Mutating a minibinder against a MarR family regulator

Target, a DNA-binding MarR family transcriptional regulator from Rhizobiaceae: MIVTAHEILHSHGILLRRCQQVALAMFTQEAGDLGFSPTQYSALAFAHIEPGIHQNTMGERIALDRSSVTKCLEGLESQGFVRREVDPSDKRARLIYITPEGEEMLKQVAAAARRARKRFHAALGEAEFGHLMDQLSAFSRVLEEPEEGK

Starting minibinder, 94 residues: SEEMSEEELIEKQALLDKLSDAITQLDSRINDLSIAIYKAKKAANALDSGGGGGDDDSADAAALRRAAEKYQKQRKKLVKQIQAISRIQMRLLR

The predicted pose of the binder on its target:
């Protein structure tokens, strides 16, 4: 027997893809009427957390390639939620700032995201969900080299 | 509770995949419409600010604003479609 359906369906590749789909479904249930995607939420949140963040650094924070982060930020800017400024020291770089309208929208989307998280707590248990998040975080760093020497 | 065959589970998972893909595509289209609305309004404002030009510029600005209004209606429809798809997803997850 080479492989079983159970073995494939319970592989990390399939499970991670399914978990992402469930997370999208829960977020969409709570925030979809705001016209916000999880990607737009993450970008807006980091514009708030790190005022003046470089656009390329934003892409690294939210795990998006350059073209995807550019399009996302253009959409947020077009709605008046962020502004992009040319970095005076590097005219190819853009600094991202959240606007007052963006702050107000972020409050609404963050509340929706918290409602989606509570549904995971109700389905899995709060401690079990926290443990899962810890394991996923460790998994996401599995290819990082340990710090050696200083 | 649900007792599903392996085949029924695979089919349910495939439908959830399609719904998730649809939401992702709708999110992308909503973002494109937000950009298109902004660009149309900006271009119309530029024609008005350019000295209040001739009748051609005024008609062009009005056409751009009508396009922006059409895009806004389309964007609202797509947001409602996401809500409808989300309700289907929630039924399937039960």
């Amino acid at each position: 027997m080479i492989v079983t359906a159970h073995e494939i369906l319970h592989s990390h590749g399939i499970l991670l893809r399914r978990c992402q789909q469930v997370a999208l479904a829960m977020f969409t249930q709570e925030a979809g009427d705001l016209g916000f995607s999880p990607t737009q939420y993450s970008a807006l949140a980091f514009a708030h957390i790190e005022p003046g963040i470089h656009q390329n650094t934003m892409g690294e924070r939210i795990a998006l390639d350059r073209s995807s982060v550019t399009k996302c930020l253009e959409g947020l800017e077009s709605q008046g939620f962020v502004r992009r400024e040319v970095d005076p020291s590097d005219k190819r770089a853009r600094l991202i700032y959240i606007t007052p309208e963006g702050e107000e929208m972020l409050k609404q989307v963050a509340a929706a995201a918290r409602r989606a998280r509570k549904r995971f707590h109700a389905a899995l248990g709060e401690a079990e969900f926290g443990h899962l998040m810890d394991q996923l975080s460790a998994f996401s760093r599995v290819l990082e080299e340990p710090e050696e020497g200083k | 509770s649900e007792e599903m065959s392996e085949e029924e589970l695979i089919e349910k998972q495939a439908l959830l995949d399609k719904l998730s893909d649809a939401i992702t595509q709708l999110d992308s289209r909503i973002n494109d419409l937000s950009i298109a609305i902004y660009k149309a309004k900006k271009a119309a404002n530029a024609l008005d600010s350019g000295g209040g030009g001739g009748d051609d510029d005024s008609a062009d600005a009005a056409a751009l604003r009508r396009a922006a209004e059409k895009y806004q209606k389309q964007r609202k429809k797509l947001v409602k479609q996401i809500q409808a798809i989300s309700r289907i997803q929630m039924r399937l997850l039960r």

The binder met the target with two helices. Helix 1 ran past target R17, Q21 and L24, on to S37 and Q40, and across the helical stretch from K71 to Q79. Helix 2 lay mainly against target A25 to D33. All structures here were predicted, and the binding outcomes were computed from their interfaces, not measured. Mutated positions always belong to the binder.

1. The first variant changed E to D at position 6, N to D at position 31 and Y to H at position 38. E6 had touched target A5, Y38 had touched target S78, and N31 had hydrogen-bonded to target Q40 and the K71 backbone. Predicted affinity decreased, so the starting design remained the current lead. D6 and H38 kept their partners, but D31 lost the backbone bond, possibly because aspartate lacks the amide's hydrogen donor.

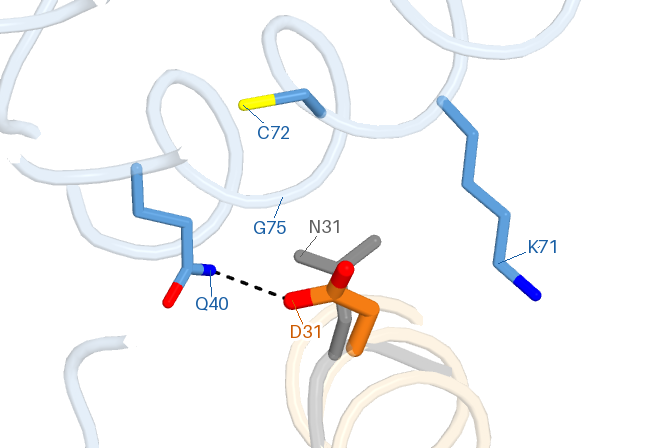
N to D at position 31 near target Q40 and K71, with the old side chain gray, the new one orange and target residues blue. Here and below, any dashes link polar atoms that lie close in one sampled model; only those that persist from model to model count as bonds in the text.

2. Next came M to E at position 4, Y to F at position 38 and S to Y at position 86. M4, in a loop, had no steady partner, Y38 met target S78, and S86 sat against target T28 and Q29. Computed binding went down sharply. No reliable complex emerged, though tyrosine may have been too bulky for position 86.

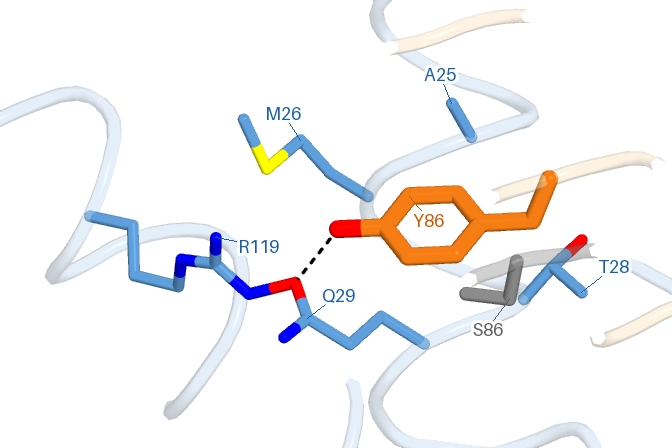
S to Y at position 86, with target A25, T28 and Q29.

3. In helix 1, D to N at position 32 and I to A at position 35 altered a salt bridge to target K71 and packing against target E74 and G75, respectively. Predicted binding was much weaker. The binder could not be placed with confidence, perhaps because neighboring charged and nonpolar supports were removed together.

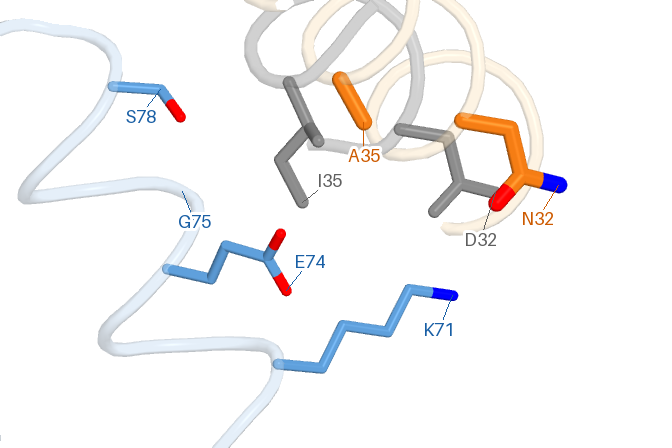
D to N at position 32 and I to A at position 35, overlaid on the earlier pose near target K71 and E74.

4. This variant combined E to N at position 6, S to A at position 86 and Q to Y at position 89. E6 had touched target A5, S86 target T28 and Q29, and Q89 only target A25. Predicted affinity increased, and all three mutations entered the current lead. N6 stayed on target A5, A86 traded a hydrogen bond to target Q29 for added packing on A25, and Y89 spread across target Q21, V22 and A25. Broader nonpolar coverage of that helix probably helped.

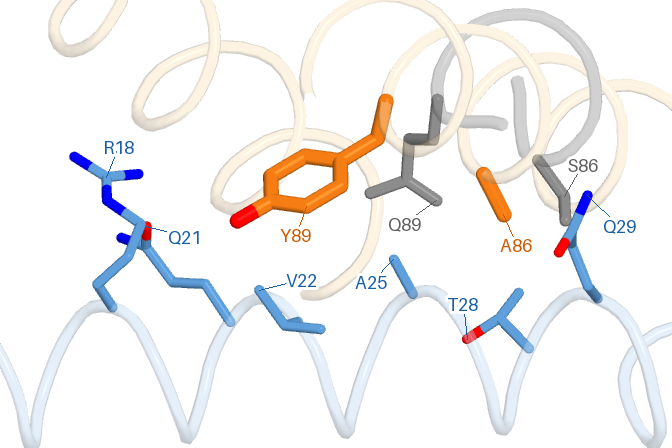
S to A at position 86 and Q to Y at position 89, with target Q21, V22, A25 and T28.

5. S to I at position 34 was paired with Y to R at position 89. S34 had rested on target Q79, and Y89 on target Q21, V22 and A25. The result was a large decrease in predicted affinity. With no dependable pose, the cause was uncertain, but a flexible cation seemed a poor substitute for a ring over valine and alanine.

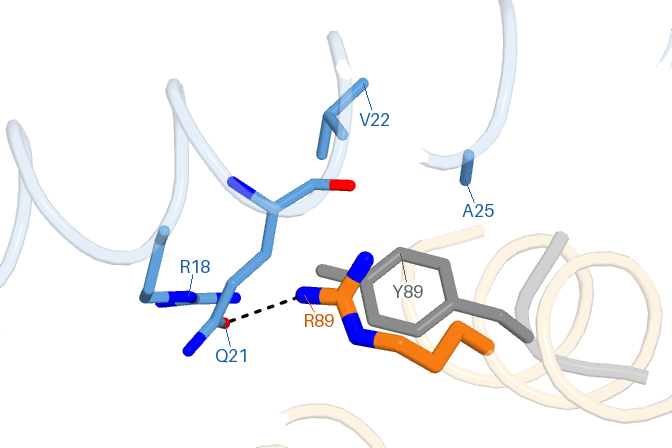
Y to R at position 89, with target Q21, V22 and A25.

6. The mutations were I to T at position 35, which had packed against target K71, E74 and G75, and V to I at position 79, beside target D33. Computed binding went down. I79 additionally reached target G35, but T35 only grazed the target, suggesting that the smaller, polar side chain gave up useful packing.

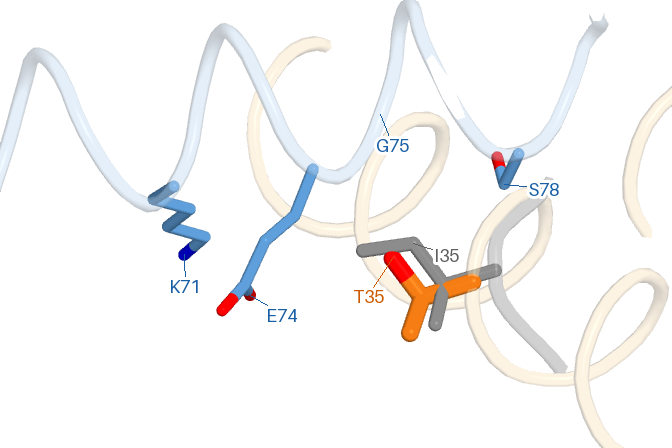
I to T at position 35, with target K71, E74 and G75.

7. Y to H at position 38 came with V to F at position 79, whose old side chains had touched target S78 and D33, respectively. Predicted binding was stronger, making this the current lead. H38 kept its partner, F79 covered target D33, L34 and G35, and binder R75 regained a hydrogen bond to target Q79. The phenyl ring's wider reach was a plausible cause, although neither mutation was tested alone.

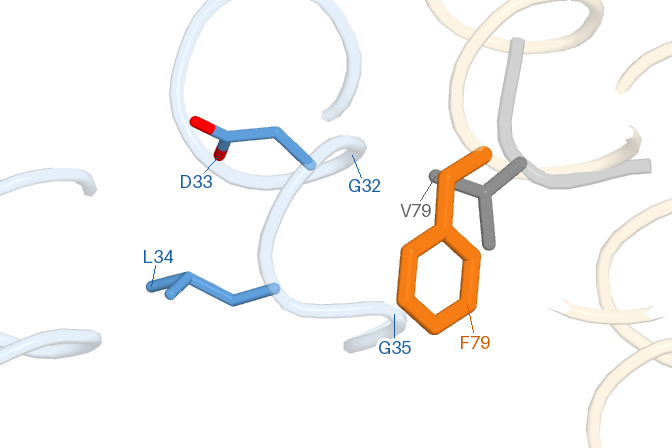
V to F at position 79, with target D33, L34 and G35.

8. This variant carried D to G at position 17 and M to F at position 90. D17 had formed salt bridges with target R17 and R18 and a hydrogen bond to Q21, while M90 lay on target A25, M26 and Q29. Predicted affinity decreased. F90 shifted toward target V22, and G17 merely brushed target Q21. Losing the charge pairing likely hurt, and glycine also tends to destabilize helices.

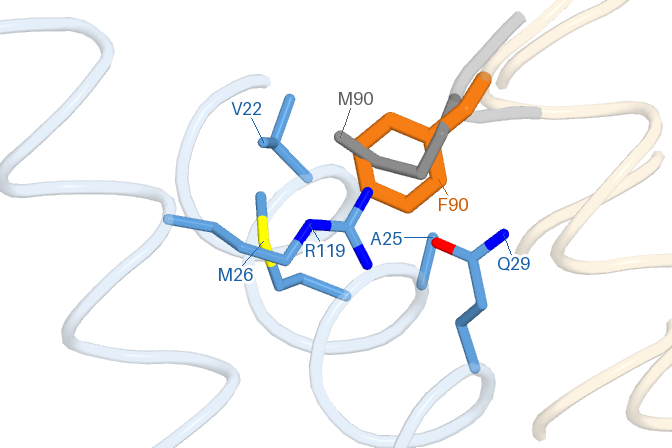
M to F at position 90, with target V22, A25 and M26.

9. A to S at position 86 and Y to L at position 89 changed residues that together covered target Q21, V22, A25, T28 and Q29. Computed binding fell steeply. S86 recovered its hydrogen bond to target Q29 but left A25, while L89 reached only target A25. Hydrophobic character without the ring's reach was apparently not enough, though the serine may have shared the blame.

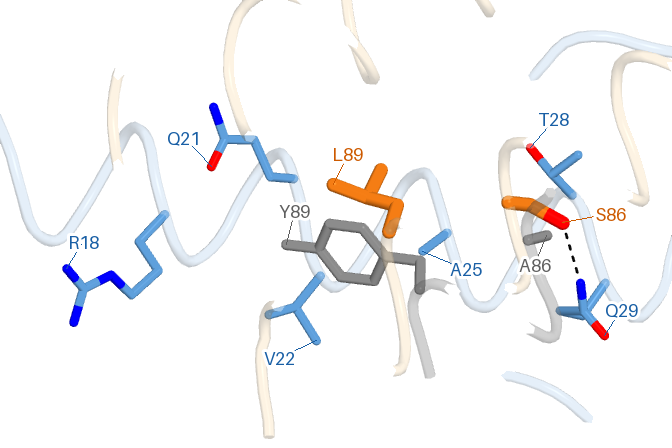
A to S at position 86 and Y to L at position 89, with target V22, A25 and Q29.

10. Q to R at position 13 replaced a hydrogen-bond partner of target R18, and R to N at position 87 replaced a residue resting on target Q29. Predicted affinity was essentially unchanged, and neither mutation was kept. N87 hydrogen-bonded to target Q29, whereas R13 put positive charge beside target R18 and binder D17 lost its bridge to target R17. Gain and loss may have cancelled.

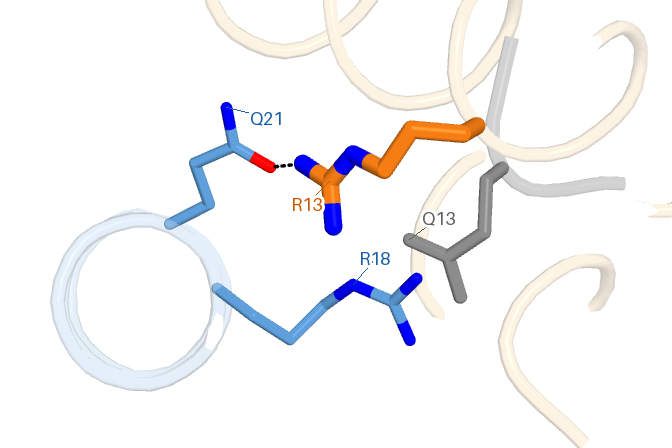
Q to R at position 13, with target R18 and Q21.

11. Next were I to R at position 35 and R to N at position 75. I35 had lain on target E74 and G75, and R75 had hydrogen-bonded to target Q79. Predicted binding was far weaker. R35 formed a salt bridge with target E74, but binder D32 lost its bridge to target K71 and N75 found no steady partner. The new ion pair apparently could not repay those losses.

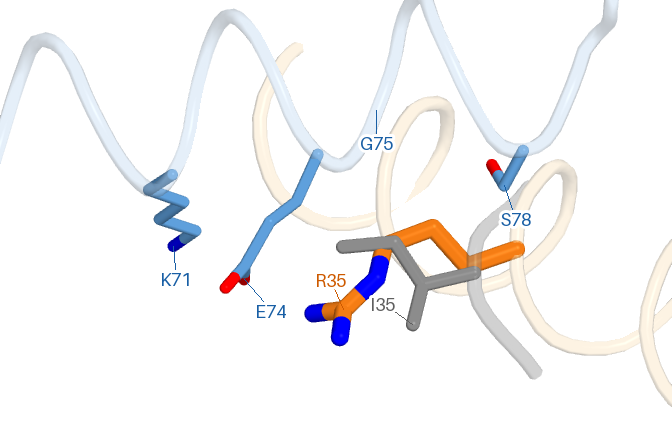
I to R at position 35, with target K71, E74 and S78.

12. Three mutations came together: Q to V at position 13, Y to R at position 89 and L to E at position 93. Q13 had engaged target R18, Y89 target Q21, V22 and A25, and L93 target V22. Computed binding dropped heavily. No trustworthy pose was found, but as in variant 5, charge near target V22 may have been unwelcome.

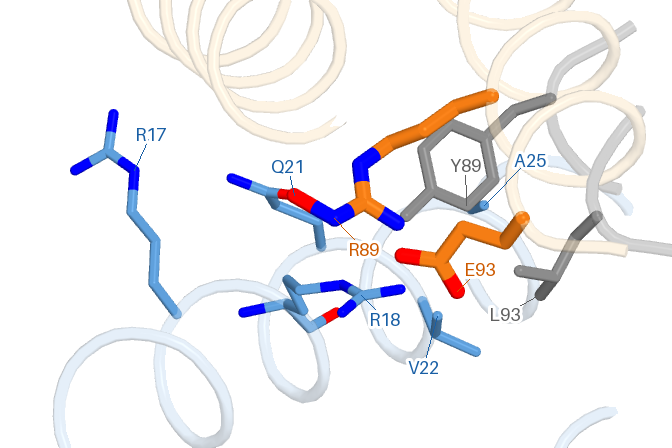
Y to R at position 89 and L to E at position 93, with target Q21, V22 and A25.

13. N to W at position 31 and I to D at position 35 replaced, respectively, the amide bonded to target Q40 and K71 and the side chain covering target E74 and G75. Predicted affinity decreased. W31 nestled against target F36, Q40, G75, L76 and Q79, while D35 hydrogen-bonded to target S78. Lost hydrogen bonds at position 31, or an acid near target E74, may have outweighed the extra packing.

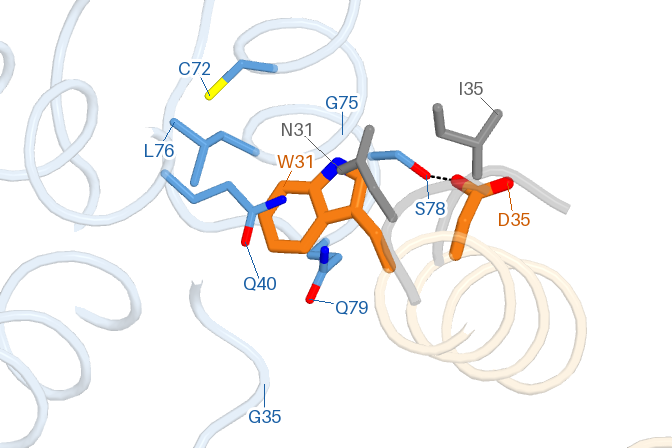
N to W at position 31 and I to D at position 35, with target Q40, G75 and S78.

14. This variant made H to Y at position 38, R to V at position 75 and Q to D at position 83. H38 had touched target S78, R75 target Q79, and Q83 target G32, D33 and the Q29 backbone. Predicted binding became much weaker. The pose was uncertain, so repulsion between D83 and target D33, or loss of the R75 hydrogen bond, could only be suspected.

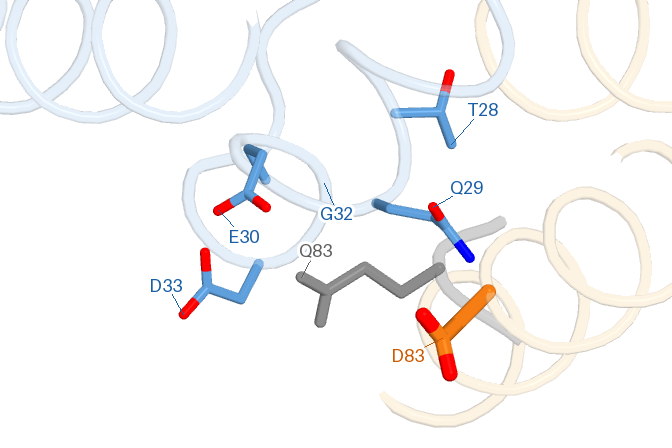
Q to D at position 83, with target Q29, G32 and D33.

15. S to A at position 34 and R to D at position 87 changed residues lying against target Q79 and Q29, respectively. Computed binding went up, and both joined the current lead. A34 stayed on target Q79 and D87 hydrogen-bonded to target Q29. Binder I30 also reached target G35, and binder Q83 bonded to the target T28 backbone. Alanine's preference for helices may have contributed, since a similar bond from position 87 in variant 10 had brought no net gain.

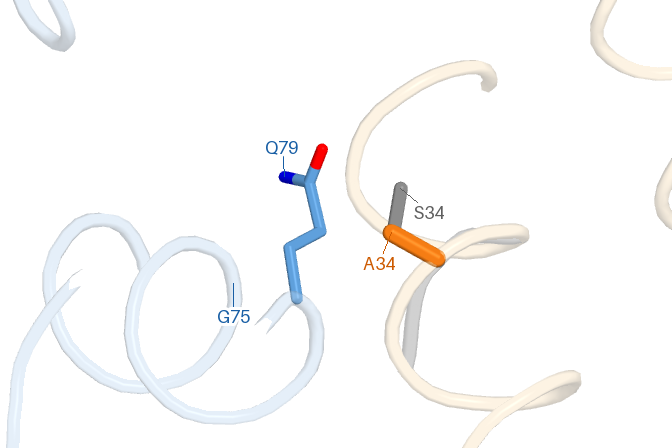
S to A at position 34, with target G75 and Q79.

16. Q to E at position 13 accompanied I to H at position 35. Q13 had hydrogen-bonded to target R18, and I35 had covered target K71, E74 and G75. Predicted affinity decreased greatly. E13 made a salt bridge with target R18, but H35 moved to target S78 and binder N31 lost its bond to the target K71 backbone. Disturbed packing around position 35 seemed the likelier cause.

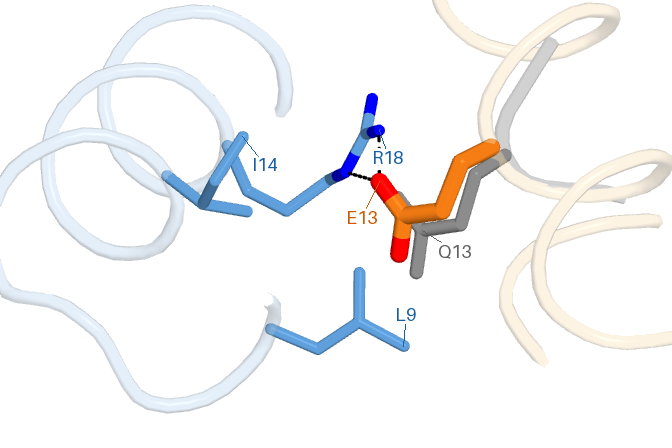
Q to E at position 13, with target L9 and R18.

17. The mutations were A to Y at position 34, I to Y at position 35 and A to L at position 86. A34 had faced target Q79, I35 target K71, E74 and G75, and A86 target A25 and T28. Computed binding went far down. No convincing complex was predicted, possibly because larger side chains crowded these close contacts.

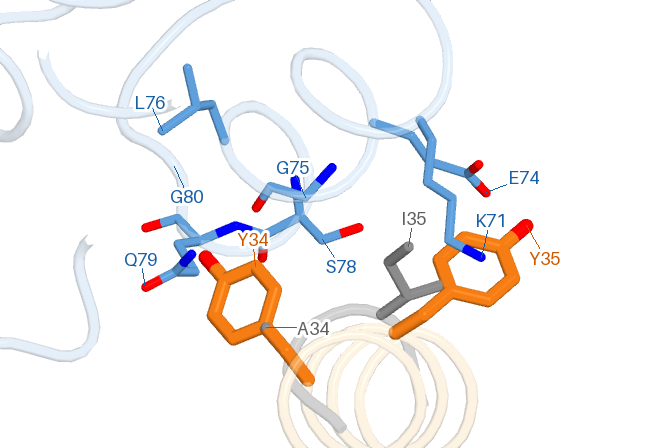
A to Y at position 34 and I to Y at position 35, overlaid on the earlier pose near target G75 and Q79.

18. D to W at position 17 and I to T at position 23 replaced the acid paired with target R17 and R18 and the side chain spanning target L24, A25 and T28. Predicted binding was weaker. W17 only skimmed target Q21, and T23 retained just target L24, so lost charge pairing and reduced nonpolar contact could both have mattered.

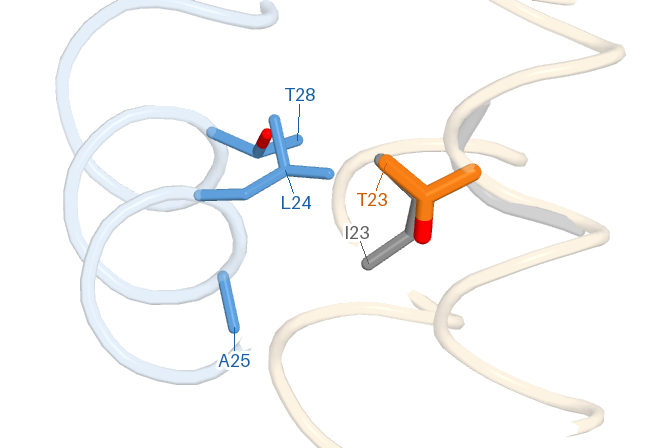
I to T at position 23, with target L24, A25 and T28.

The best design was variant 15, with a confidently modelled interface and far stronger predicted binding than the start. It carried N6, A34, H38, F79, A86, D87 and Y89.

Final sequence: SEEMSNEELIEKQALLDKLSDAITQLDSRINDLAIAIHKAKKAANALDSGGGGGDDDSADAAALRRAAEKYQKQRKKLFKQIQAIADIYMRLLR

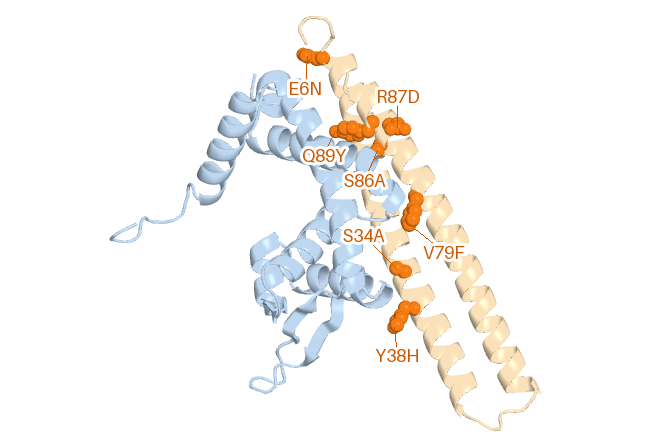
The final complex, with the target pale blue, the binder pale orange and side chains differing from the start as orange spheres.

On binder helix 2, the predictions favored broad aromatic side chains: Y89 over target Q21, V22 and A25, and F79 over target D33 to G35. Between them they favored a small A86 against target A25 and T28, with hydrogen bonds from binder R75, Q83 and D87.

On helix 1, they favored an acid at position 17 for target R17 and R18, nonpolar I23 near target L24, an amide at 31 for target Q40 and the K71 backbone, an acid at 32 for target K71, and a small residue at 34. Every variant that replaced binder I35 had weaker predicted binding, even when it gained a salt bridge or hydrogen bond.

The predictions disfavored bulk at binder positions 34 and 86, charge facing target V22, and trading established packing for a new polar contact. Because mutations always came in groups, these preferences remained inferences about individual positions.